The target is the sulfur carrier subunit of molybdopterin synthase, a small protein that delivers sulfur during molybdenum cofactor synthesis.

Target sequence: MIQIKFFASLRESIGTSSLNLEYAGESTVADVAKELFERGEEWRLLEERDVLCAVNQTLCGKDAIVNDGDEIAFFPPVTGG

The site spans a largely hydrophobic face of strands bearing Phe7, Leu52, Ala73 and Phe75, together with neighboring loops and the C-terminal tail that runs on from Pro76. Polar residues such as Arg11, Arg49, Asp50, Gln57 and Glu71 lie around it. The binder is an antibody Fv.

Starting design: VH: EVQLVESGGGLVQPGGSLRLSCAASGFTDDDYQMHWVRQAPGKGLEWVGWILLEFGITDYADSVKGRFTISADTSKNTAYLQMNSLRAEDTAVYYCARFEEDDSYWGQGTLVTVSS VL: DIQMTQSPSSLSASVGDRVTITCRASQDIYHKLAWYQQKPGKAPKLLIYSASSSASGVPSRFSGSGSGTDFTLTISSLQPEDFATYYCQQLYTSTITFGQGTKVEIK

A model of the two together, with the target as the first chain:
Amino acid sequence: MIQIKFFASLRESIGTSSLNLEYAGESTVADVAKELFERGEEWRLLEERDVLCAVNQTLCGKDAIVNDGDEIAFFPPVTGG
Amino acid sequence: EVQLVESGGGLVQPGGSLRLSCAASGFTDDDYQMHWVRQAPGKGLEWVGWILLEFGITDYADSVKGRFTISADTSKNTAYLQMNSLRAEDTAVYYCARFEEDDSYWGQGTLVTVSS
Amino acid sequence: DIQMTQSPSSLSASVGDRVTITCRASQDIYHKLAWYQQKPGKAPKLLIYSASSSASGVPSRFSGSGSGTDFTLTISSLQPEDFATYYCQQLYTSTITFGQGTKVEIK
């Protein structure tokens, strides 16, 4: 399982602060985000260029590798309520 | 009412250390980044770094990487800037700030003077 | 890091003048630009966000325009309280950067 957290305006727009996702093998942060797009149009906010991400509390690009058990955070650089 | 209050500024020798505090109050949420921005006397604004309070992730300007560390105590709703290996060019008013899409919040600033 | 270059560094103007300040980003930052006003001894105040949107309580004489790499702040009719230093700020990357500032002085 991968734990995913959403902060600030992303949390507000998506409507949840966290979720768990089954690990699908050989995935990047971008691949994980893409899997979430099927849940609804609000989830496509995650592909916006200014959305930041971190894996296991380390700031990273969306091309970063995600392993089983990892925690991913998505957050905007300067957005809020 | 929303408020950011910096403290901990003062006079310090080159090579010394100092810790600044930024106490936040009146915000309805705290899952935003808290920023440090400095301004040397008569100079422009320079971003120093940020912390995402509830998650603890940070980023820094190249000019301070390895010397400055941002941390937080979420129980006190407070961010800290630990400054080590201080140099004369670190002399500035240090602001803490929160940037939202349509608004920004700034403290009053605290002066750090690095001088022999 | 994205470099933000403001022009001019300073200007002198009279009350009632139209003032234009420009900001250029070293790469595409889309609409992720803010403008700030700062008076001596005070923290900066947000004027414009998302390149062209006015912050709450900002007089209508302040307007922003531009996208991509070239941005402009315009004061349509300068007032006595507008003599200050103005900064642009990019908010596109995690390493936020400011322009170097433009000081607007009384002629």
């Amino acid at each position: 399982m991968i734990q995913i957290k959403f902060f600030a305006s992303l949390r507000e727009s998506i409507g949840t602060s966290s979720l768990n996702l089954e690990y699908a093998g050989e995935s990047t942060v971008a691949d994980v985000a893409k899997e979430l797009f099927e849940r609804g149009e609000e989830w496509r906010l995650l592909e916006e260029r200014d959305v930041l991400c971190a894996v296991n509390q380390t700031l990273c690009g969306k091309d970063a590798i995600v392993n089983d058990g990892d925690e991913i955070a998505f957050f905007p650089p300067v957005t809020g309520g | 009412e929303v408020q950011l209050v910096e403290s901990g500024g003062g006079l310090v020798q080159p090579g010394g250390s100092l810790r600044l505090s930024c106490a936040a109050s009146g915000f309805t949420d705290d899952d935003y980044q808290m920023h440090w921005v400095r301004q040397a006397p008569g100079k422009g604004l320079e971003w120093v770094g940020w912390i995402l309070l509830e998650f603890g992730i940070t980023d820094y300007a190249d000019s301070v990487k390895g010397r400055f560390t941002i941390s937080a105590d979420t129980s006190k709703n407070t961010a800290y800037l630990q400054m080590n290996s201080l140099r004369a060019e670190d002399t500035a008013v240090y602001y803490c700030a929160r940037f939202e899409e349509d608004d920004s919040y700034w403290g009053q600033g605290t002066l750090v003077t690095v001088s022999s | 890091d994205i470099q933000m270059t403001q022009s001019p560094s300073s200007l002198s103007a009279s009350v009632g003048d139209r003032v234009t300040i420009t900001c250029r980003a070293s790469q595409d930052i889309y609409h992720k630009l803010a403008w700030y006003q700062q008076k001596p001894g005070k923290a900066p105040k947000l004027l414009i966000y998302s390149a062209s949107s006015s912050a709450s309580g900002v007089p209508s004489r302040f307007s922003g325009s531009g996208s991509g790499t070239d941005f402009t702040l315009t004061i349509s009719s300068l007032q006595p309280e507008d003599f200050a230093t103005y900064y642009c700020q990019q908010l596109y990357t995690s390493t936020i950067t400011f322009g170097q500032g433009t000081k607007v002085e009384i002629k």

Every complex described here is a computer model, and every binding outcome is a prediction drawn from those models, not a measurement. Numbering is sequential along each chain. Binder residues are marked VH or VL, and unmarked residues are the target's. Each round modifies the current lead, initially the starting design, and is compared with it.

Does VH Phe55Tyr/VL Leu91Tyr weaken or strengthen the binder's grip? VH Phe55, in CDR-H2, lies against Phe7, Gln57, Glu71 and Ala73, with a backbone hydrogen bond to Gln57, while VL Leu91, in CDR-L3, touches Val78. The predicted grip strengthens, and this variant becomes the current lead. Both tyrosines keep the old contacts, and VH Tyr55 adds a hydrogen bond to Glu71. A hydroxyl plausibly suits this border between hydrophobic and charged surface, though either substitution could account for the gain.

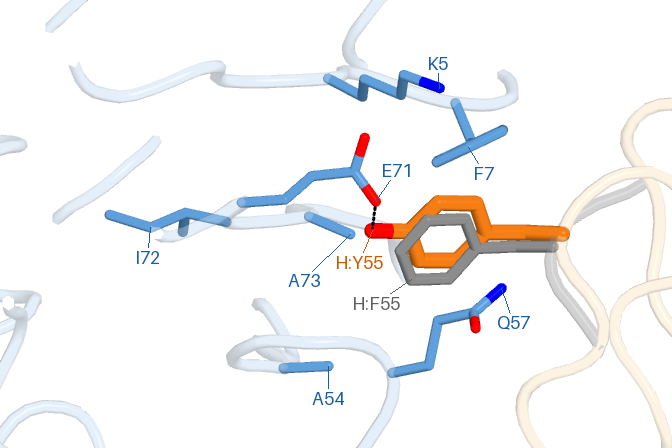
VH Phe55Tyr near Phe7, Gln57, Glu71 and Ala73, with the old side chain gray, the new one orange and target residues blue. The close-ups each come from a single predicted structure, whose polar contacts are dashed; only those that persist from model to model count as bonds in the text.

Would one expect VH Gln33His/Tyr55Leu to bind less well than the current lead? VH Gln33, in CDR-H1, hydrogen-bonds to the backbone of Pro76 and Pro77, and VH Tyr55 has the contacts just described. Yes, weaker binding is expected. The binder shifts on the target, VH His33 trades its hydrogen bonds for contact with Val78, and VH Leu55 retains only Phe7. Losing polar anchors in two loops probably costs more than the new packing returns.

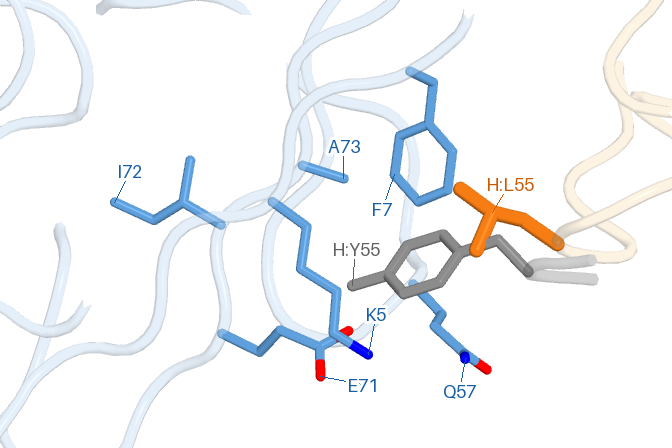
VH Tyr55Leu beside Phe7, Gln57, Glu71 and Ala73.

Does VH His35Gln/Leu52Glu damage binding? VH His35, in CDR-H1, only grazes Pro77, whereas VH Leu52, in CDR-H2, rests on Phe7 and Phe75. It does; predicted binding suffers. VH Gln35 remains marginal, VH Glu52 loses Phe7, and the binder moves, breaking the bonds from VH Gln33 to the tail. A carboxylate is costly to bury against aromatic rings, which makes it the likelier cause, although it is not tested alone.

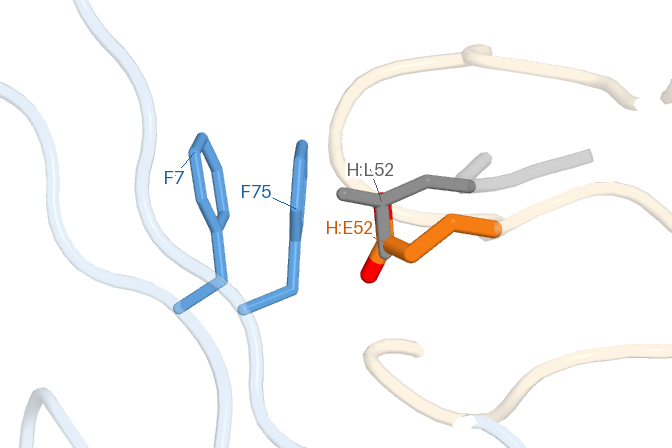
VH Leu52Glu beside Phe7 and Phe75.

Is the hold tighter or looser with VH Asp31Asn/Phe99Tyr? VH Asp31, in CDR-H1, forms a salt bridge with Arg11 and a hydrogen bond to the Ala8 backbone; VH Phe99, in CDR-H3, contacts Val78. The modeled hold is looser. VH Tyr99 reaches Thr79 as well as Val78, but VH Asn31 makes neither of the aspartate's bonds. A neutral amide cannot balance arginine's charge, which may explain the loss.

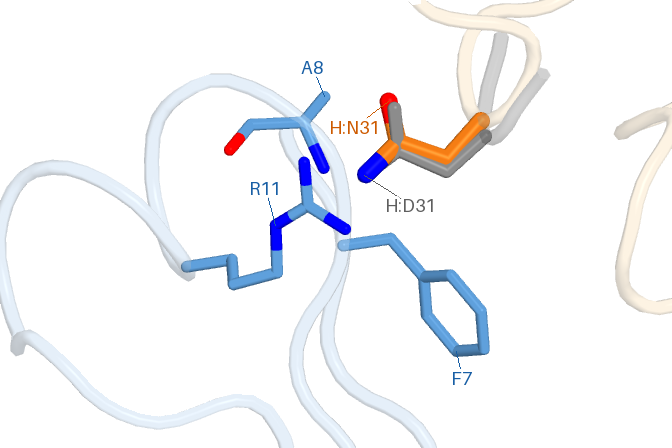
VH Asp31Asn near Phe7, Ala8 and Arg11.

Should we anticipate poorer binding from VH His35Lys/VL Tyr92Trp? VH His35 has only its glancing contact with Pro77, and VL Tyr92, in CDR-L3, leans on Arg49 and Asp50. Yes, poorer binding is anticipated. VL Trp92 keeps both partners, and VH Lys35 gains Val78 and a hydrogen bond to Thr79. However, VH Phe99 and VL Tyr91 lose Val78, and VH Gln33 loses its bond to Pro77. The long, charged lysine may disturb the seating of the tail, though the tryptophan could also contribute.

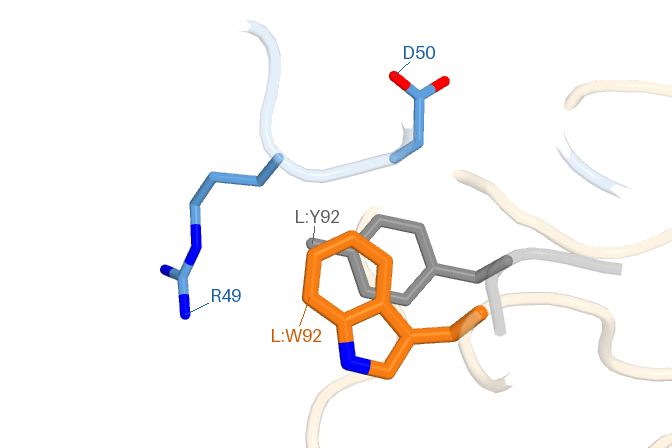
VL Tyr92Trp beside Arg49 and Asp50.

Does binding suffer with VH Tyr32Gly/Tyr55Trp? VH Tyr32, in CDR-H1, merely brushes Thr79, while VH Tyr55 spans the surface from Phe7 to Glu71. It doesn't; computed binding is stable, and the current lead stays. VH Gly32 is just as peripheral. VH Trp55 gives up Ala73 and the hydrogen bond to Glu71, but still lies on Phe7, Gln57 and Glu71 and adds Lys5. Its broader ring may make up for the missing bond.

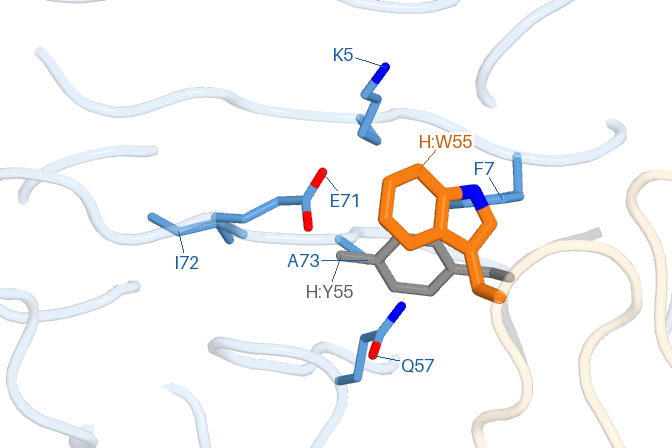
VH Tyr55Trp among Lys5, Phe7, Gln57 and Glu71.

Does VH Tyr55Leu by itself strengthen or weaken the grip? The tyrosine covers Phe7, Gln57, Glu71 and Ala73 and hydrogen-bonds to Gln57 and Glu71. The predicted grip weakens. Leucine still touches Phe7 and Gln57 but loses the other two residues and both bonds. Hydrophobicity alone seems insufficient where a flat ring can reach farther across the strands.

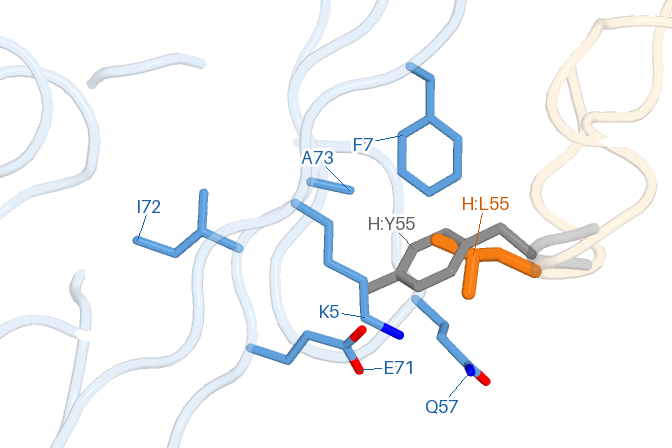
VH Tyr55Leu near Phe7, Gln57, Glu71 and Ala73.

Would VH Leu52Phe be expected to bind less well? The leucine sits against Phe7 and Phe75. No, comparable binding is expected, and the substitution is not kept. Phenylalanine has the same two partners, while its neighbors rearrange: VH Tyr55 picks up Phe75, VH Trp50 moves from Phe75 to Val78, and VH Phe99 loses Val78. These exchanges may roughly cancel.

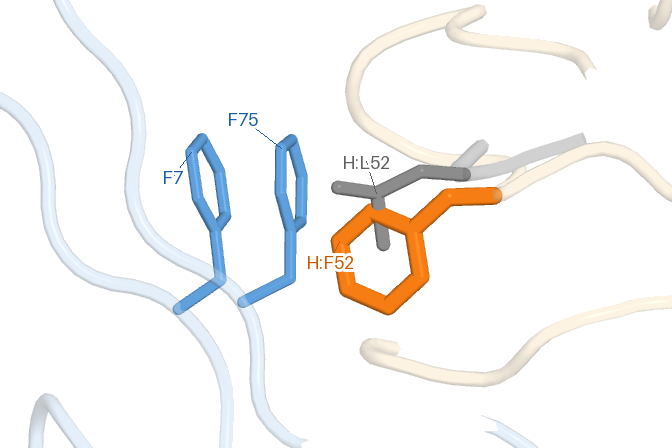
VH Leu52Phe beside Phe7 and Phe75.

Does VL Ser94Phe harm binding? This small CDR-L3 residue sits against the target's Leu52. It does; predicted binding suffers badly. The ring touches Leu52, Leu59 and Cys60, but the binder shifts, and the hydrogen bonds from VH Asp31 to Ala8 and from VH Gln33 to Pro76 and Pro77 disappear. There is probably too little room here, so that a bulky group gains local contact by displacing the rest of the interface.

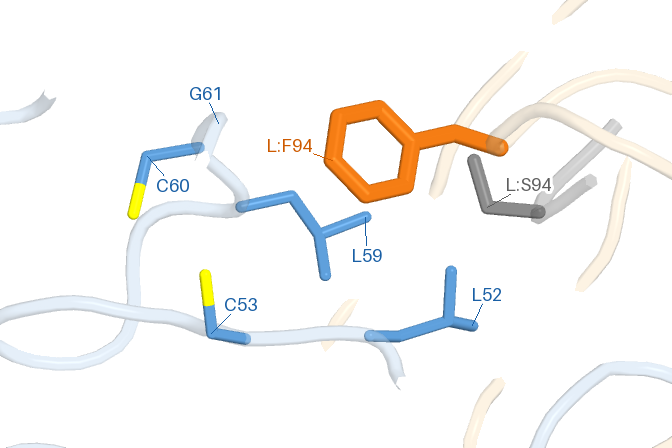
VL Ser94Phe near the target's Leu52, Leu59 and Cys60.

Does VH Gln33Tyr loosen or tighten the hold? The glutamine hydrogen-bonds to the backbone of Pro76 and Pro77. The modeled hold tightens, making this the current lead. Tyrosine keeps the bond to Pro76 and lays its ring against Pro76, Pro77 and Val78, while VH His35 gains a bond to the Val78 backbone. This stretch of tail offers nonpolar side chains and exposed carbonyls, and tyrosine probably succeeds by engaging both.

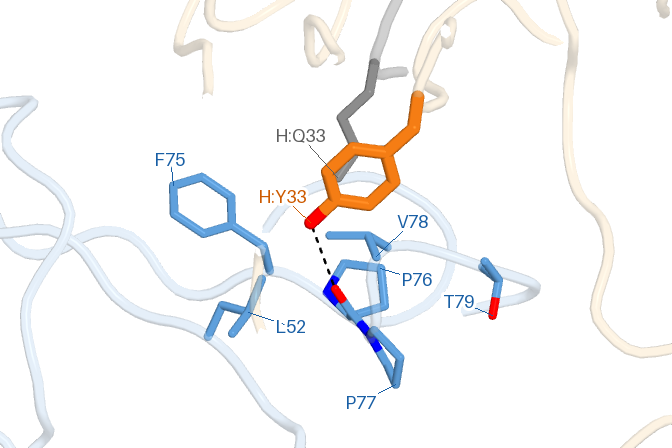
VH Gln33Tyr beside Pro76, Pro77 and Val78.

With VH Tyr33 in place, should one anticipate weaker binding from VH Leu52Phe? The leucine still contacts Phe7 and Phe75. No, better binding is anticipated, and this variant takes over as the current lead. The phenylalanine's own partners are unchanged, but VH Tyr33 and VH Trp50 now reach the target's Leu52, and VH Ile57 reaches its Thr58, although VH His35 lets go of Val78. The same substitution made no clear difference alongside VH Gln33, so its value seems to depend on how the neighboring side chains settle together.

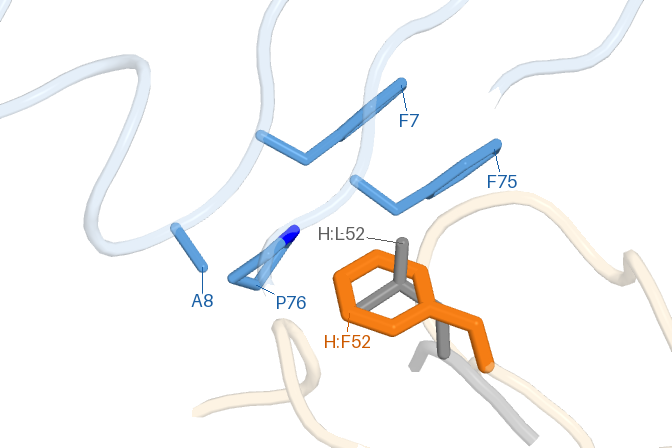
VH Leu52Phe near Phe7, Ala8, Phe75 and Pro76.

Is binding impaired by VH Trp50Met/VL Ile96Val? VH Trp50, in CDR-H2, bridges Leu52, Leu59 and Val78, and VL Ile96, in CDR-L3, also meets Val78. It is; computed binding declines. VL Val96 keeps its contact, but VH Met50 only skims Leu59, and CDR-H3 loses hydrogen bonds to Thr79 and Gly81. Removing the broad indole likely leaves this hydrophobic area underfilled, though the two substitutions cannot be separated.

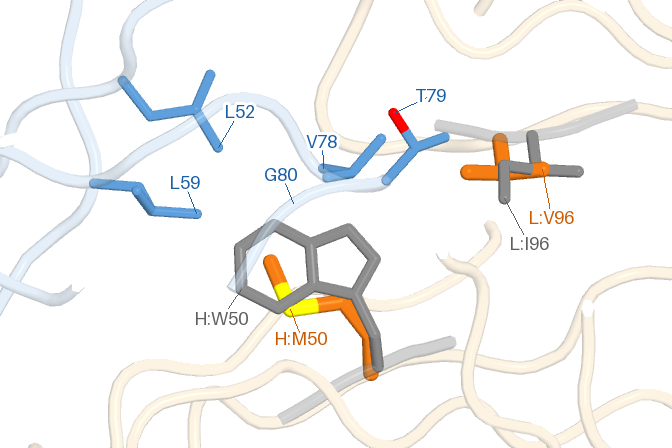
VH Trp50Met/VL Ile96Val around the target's Leu52, Leu59, Val78, Thr79 and Gly80.

Does VH Ile57Val weaken or strengthen the grip? This CDR-H2 isoleucine touches the target's Ala54, Gln57, Thr58, Leu59 and Phe75. Neither; the predicted grip is essentially unchanged, and the current lead stays. Valine retains only Leu59 and Phe75, which suggests that these two hydrophobic partners supply most of what the position contributes.

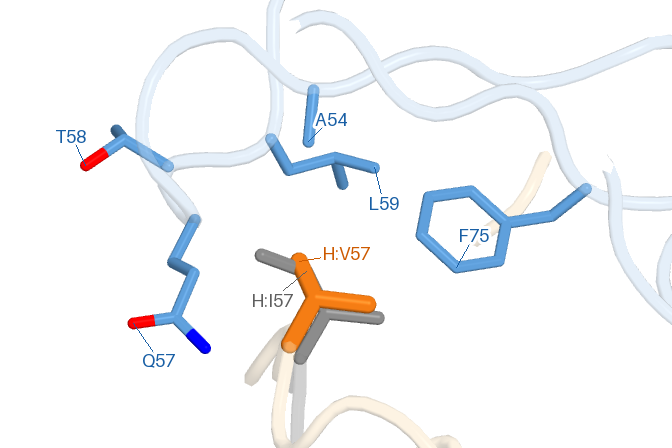
VH Ile57Val among the target's Ala54, Gln57, Thr58, Leu59 and Phe75.

Would one expect VH Ile57Val/VL Tyr92Phe to bind less well? VH Ile57 has the contacts just named, and VL Tyr92 both lies against Arg49 and hydrogen-bonds to it. No, similar binding is expected, and neither substitution is carried forward. Valine again holds Leu59 and Phe75, VL Phe92 stays on Arg49 without the bond, and VH Tyr55 regains a backbone bond to Gln57. The VL Tyr92 hydroxyl appears dispensable, perhaps because water can satisfy the arginine equally well.

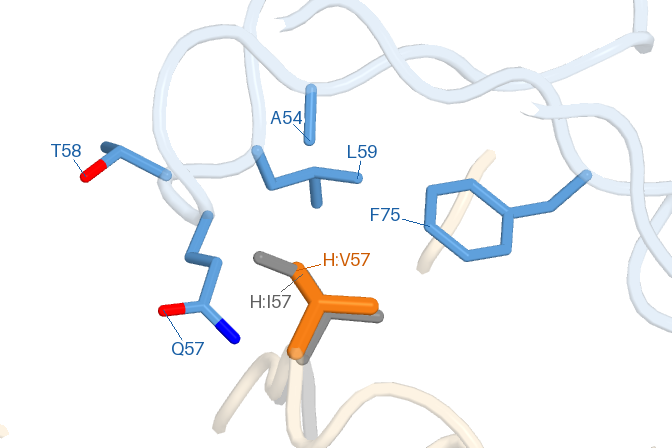
VH Ile57Val near the target's Ala54, Gln57, Leu59 and Phe75.

Does VH Thr58Glu damage binding? This CDR-H2 threonine has only a faint contact with Leu59. It does; modeled binding suffers. The glutamate is no more involved, but the adjacent VH Ile57 loses the target's Thr58 and Leu59. The effect may be indirect, through the shape of the loop, since the glutamate's own contacts do not explain it.

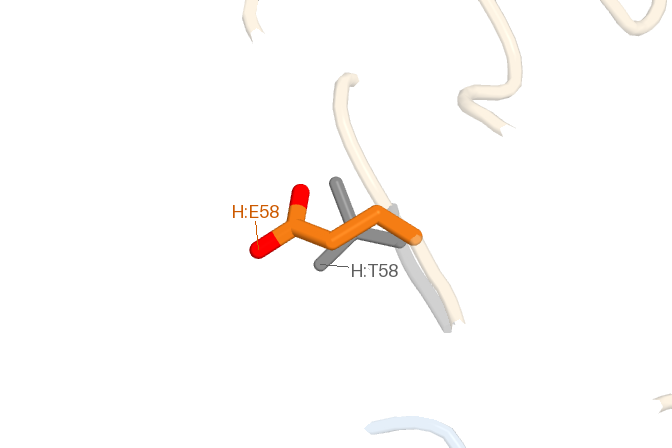
VH Thr58Glu, with no target residue near enough to be drawn.

Is the hold firmer or weaker with VH Tyr55Leu in the current lead? The tyrosine now covers Phe75 as well as Phe7, Gln57, Glu71 and Ala73, and hydrogen-bonds to Glu71. The predicted hold is weaker. Leucine keeps just the two phenylalanines, and VH Tyr33 loses the target's Leu52. The added aromatic neighbors apparently cannot make up for the shorter reach at this position.

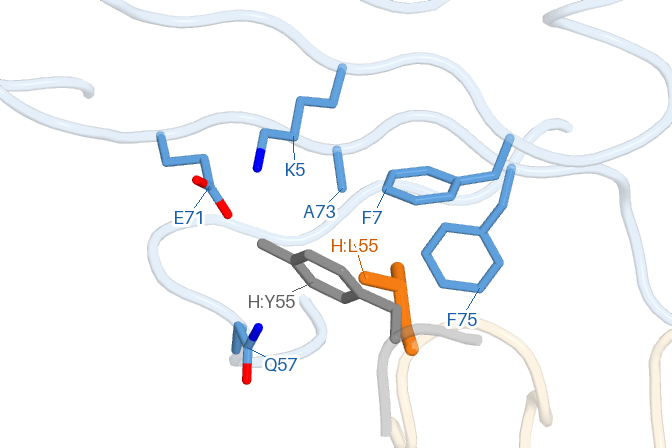
VH Tyr55Leu beside Phe7, Gln57, Glu71, Ala73 and Phe75.

Should we anticipate poorer binding from VH Tyr33Phe/Tyr55Leu? VH Tyr33 contacts Leu52 and Val78 and bonds to the Pro76 backbone, while VH Tyr55 stretches across the strands to Glu71. Yes, far poorer binding is anticipated. VH Phe33 keeps its packing and adds Phe75, but cannot bond to Pro76. VH Leu55 holds only Phe7, and hydrogen bonds farther along the tail, to Thr79 and Gly80, are lost. The drop exceeds that for VH Tyr55Leu alone, suggesting that the VH Tyr33 hydroxyl helps position the tail.

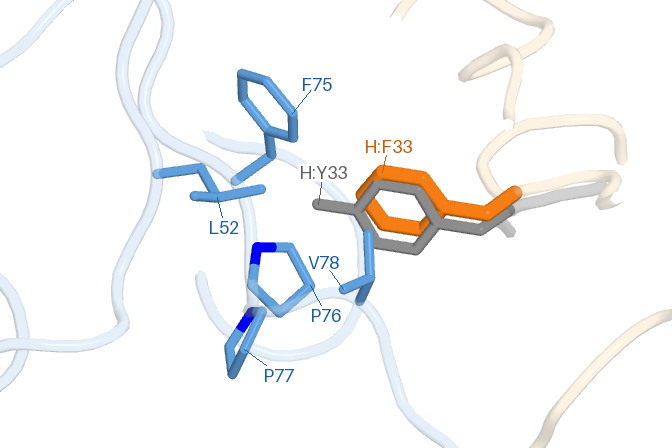
VH Tyr33Phe near the target's Leu52, Phe75, Pro76 and Val78.

Does VH Tyr55Glu harm binding? The tyrosine packs over the strand face and hydrogen-bonds to Glu71. It does; computed binding falls. Glutamate still touches Phe7 and Phe75 and forms a hydrogen bond to Gln57, but it loses Ala73 and places a negative charge near Glu71. Repulsion and the missing ring probably both contribute.

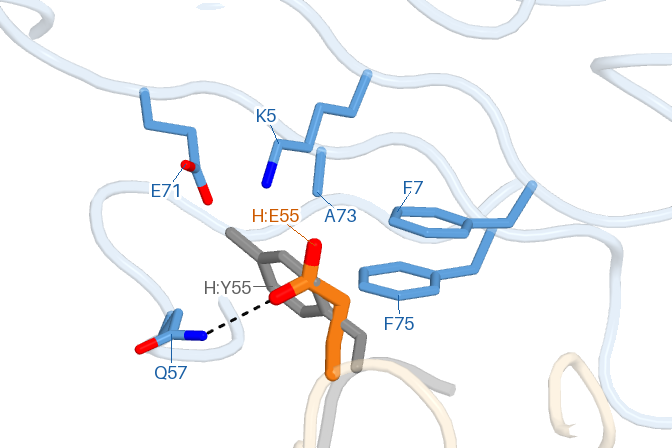
VH Tyr55Glu near Phe7, Gln57, Glu71 and Phe75.

The best design overall carries VH Gln33Tyr/Leu52Phe/Phe55Tyr and VL Leu91Tyr. It is predicted to bind far better than the starting design, and its interface is modeled with confidence.

Final design: VH: EVQLVESGGGLVQPGGSLRLSCAASGFTDDDYYMHWVRQAPGKGLEWVGWIFLEYGITDYADSVKGRFTISADTSKNTAYLQMNSLRAEDTAVYYCARFEEDDSYWGQGTLVTVSS VL: DIQMTQSPSSLSASVGDRVTITCRASQDIYHKLAWYQQKPGKAPKLLIYSASSSASGVPSRFSGSGSGTDFTLTISSLQPEDFATYYCQQYYTSTITFGQGTKVEIK

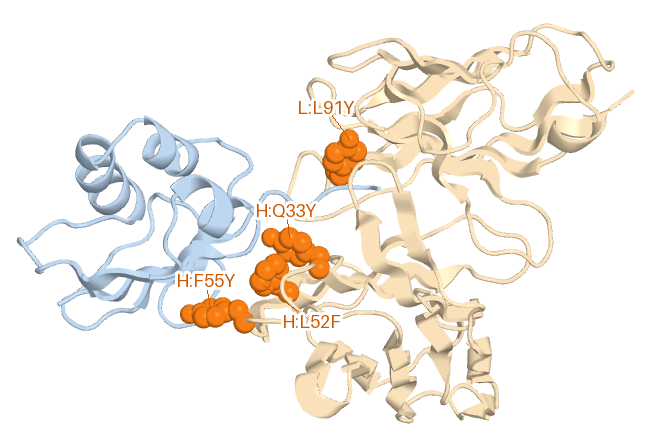
The whole final complex, with the target pale blue, the binder pale orange and side chains that differ from the start shown as orange spheres.

For this target, the predictions favor aromatic cover for the hydrophobic face, secured by polar contacts at its edges. VH position 55 does best with a large ring reaching from Phe7 to Glu71: tyrosine, or possibly tryptophan. VH position 33 favors tyrosine, which both packs on the tail and bonds to the Pro76 backbone. With that tyrosine present, VH position 52 prefers phenylalanine against Phe7 and Phe75. Less direct evidence supports keeping VH Trp50 over Leu52, Leu59 and Val78, and the acidic VH Asp31 opposite Arg11. In the final model, VH Phe99, VH Glu101, VL Gln89 and VL Tyr91 help enclose the tip of the tail, though none is tested alone.

There is latitude at VH position 57, where isoleucine or valine serves, and at VL position 92, where the ring seems to suffice without a hydroxyl. The predictions argue against bulk at VL position 94, leucine or glutamate at VH position 55, and glutamate at VH position 58. From paired substitutions only, they also caution against introducing charge at VH positions 35 and 52.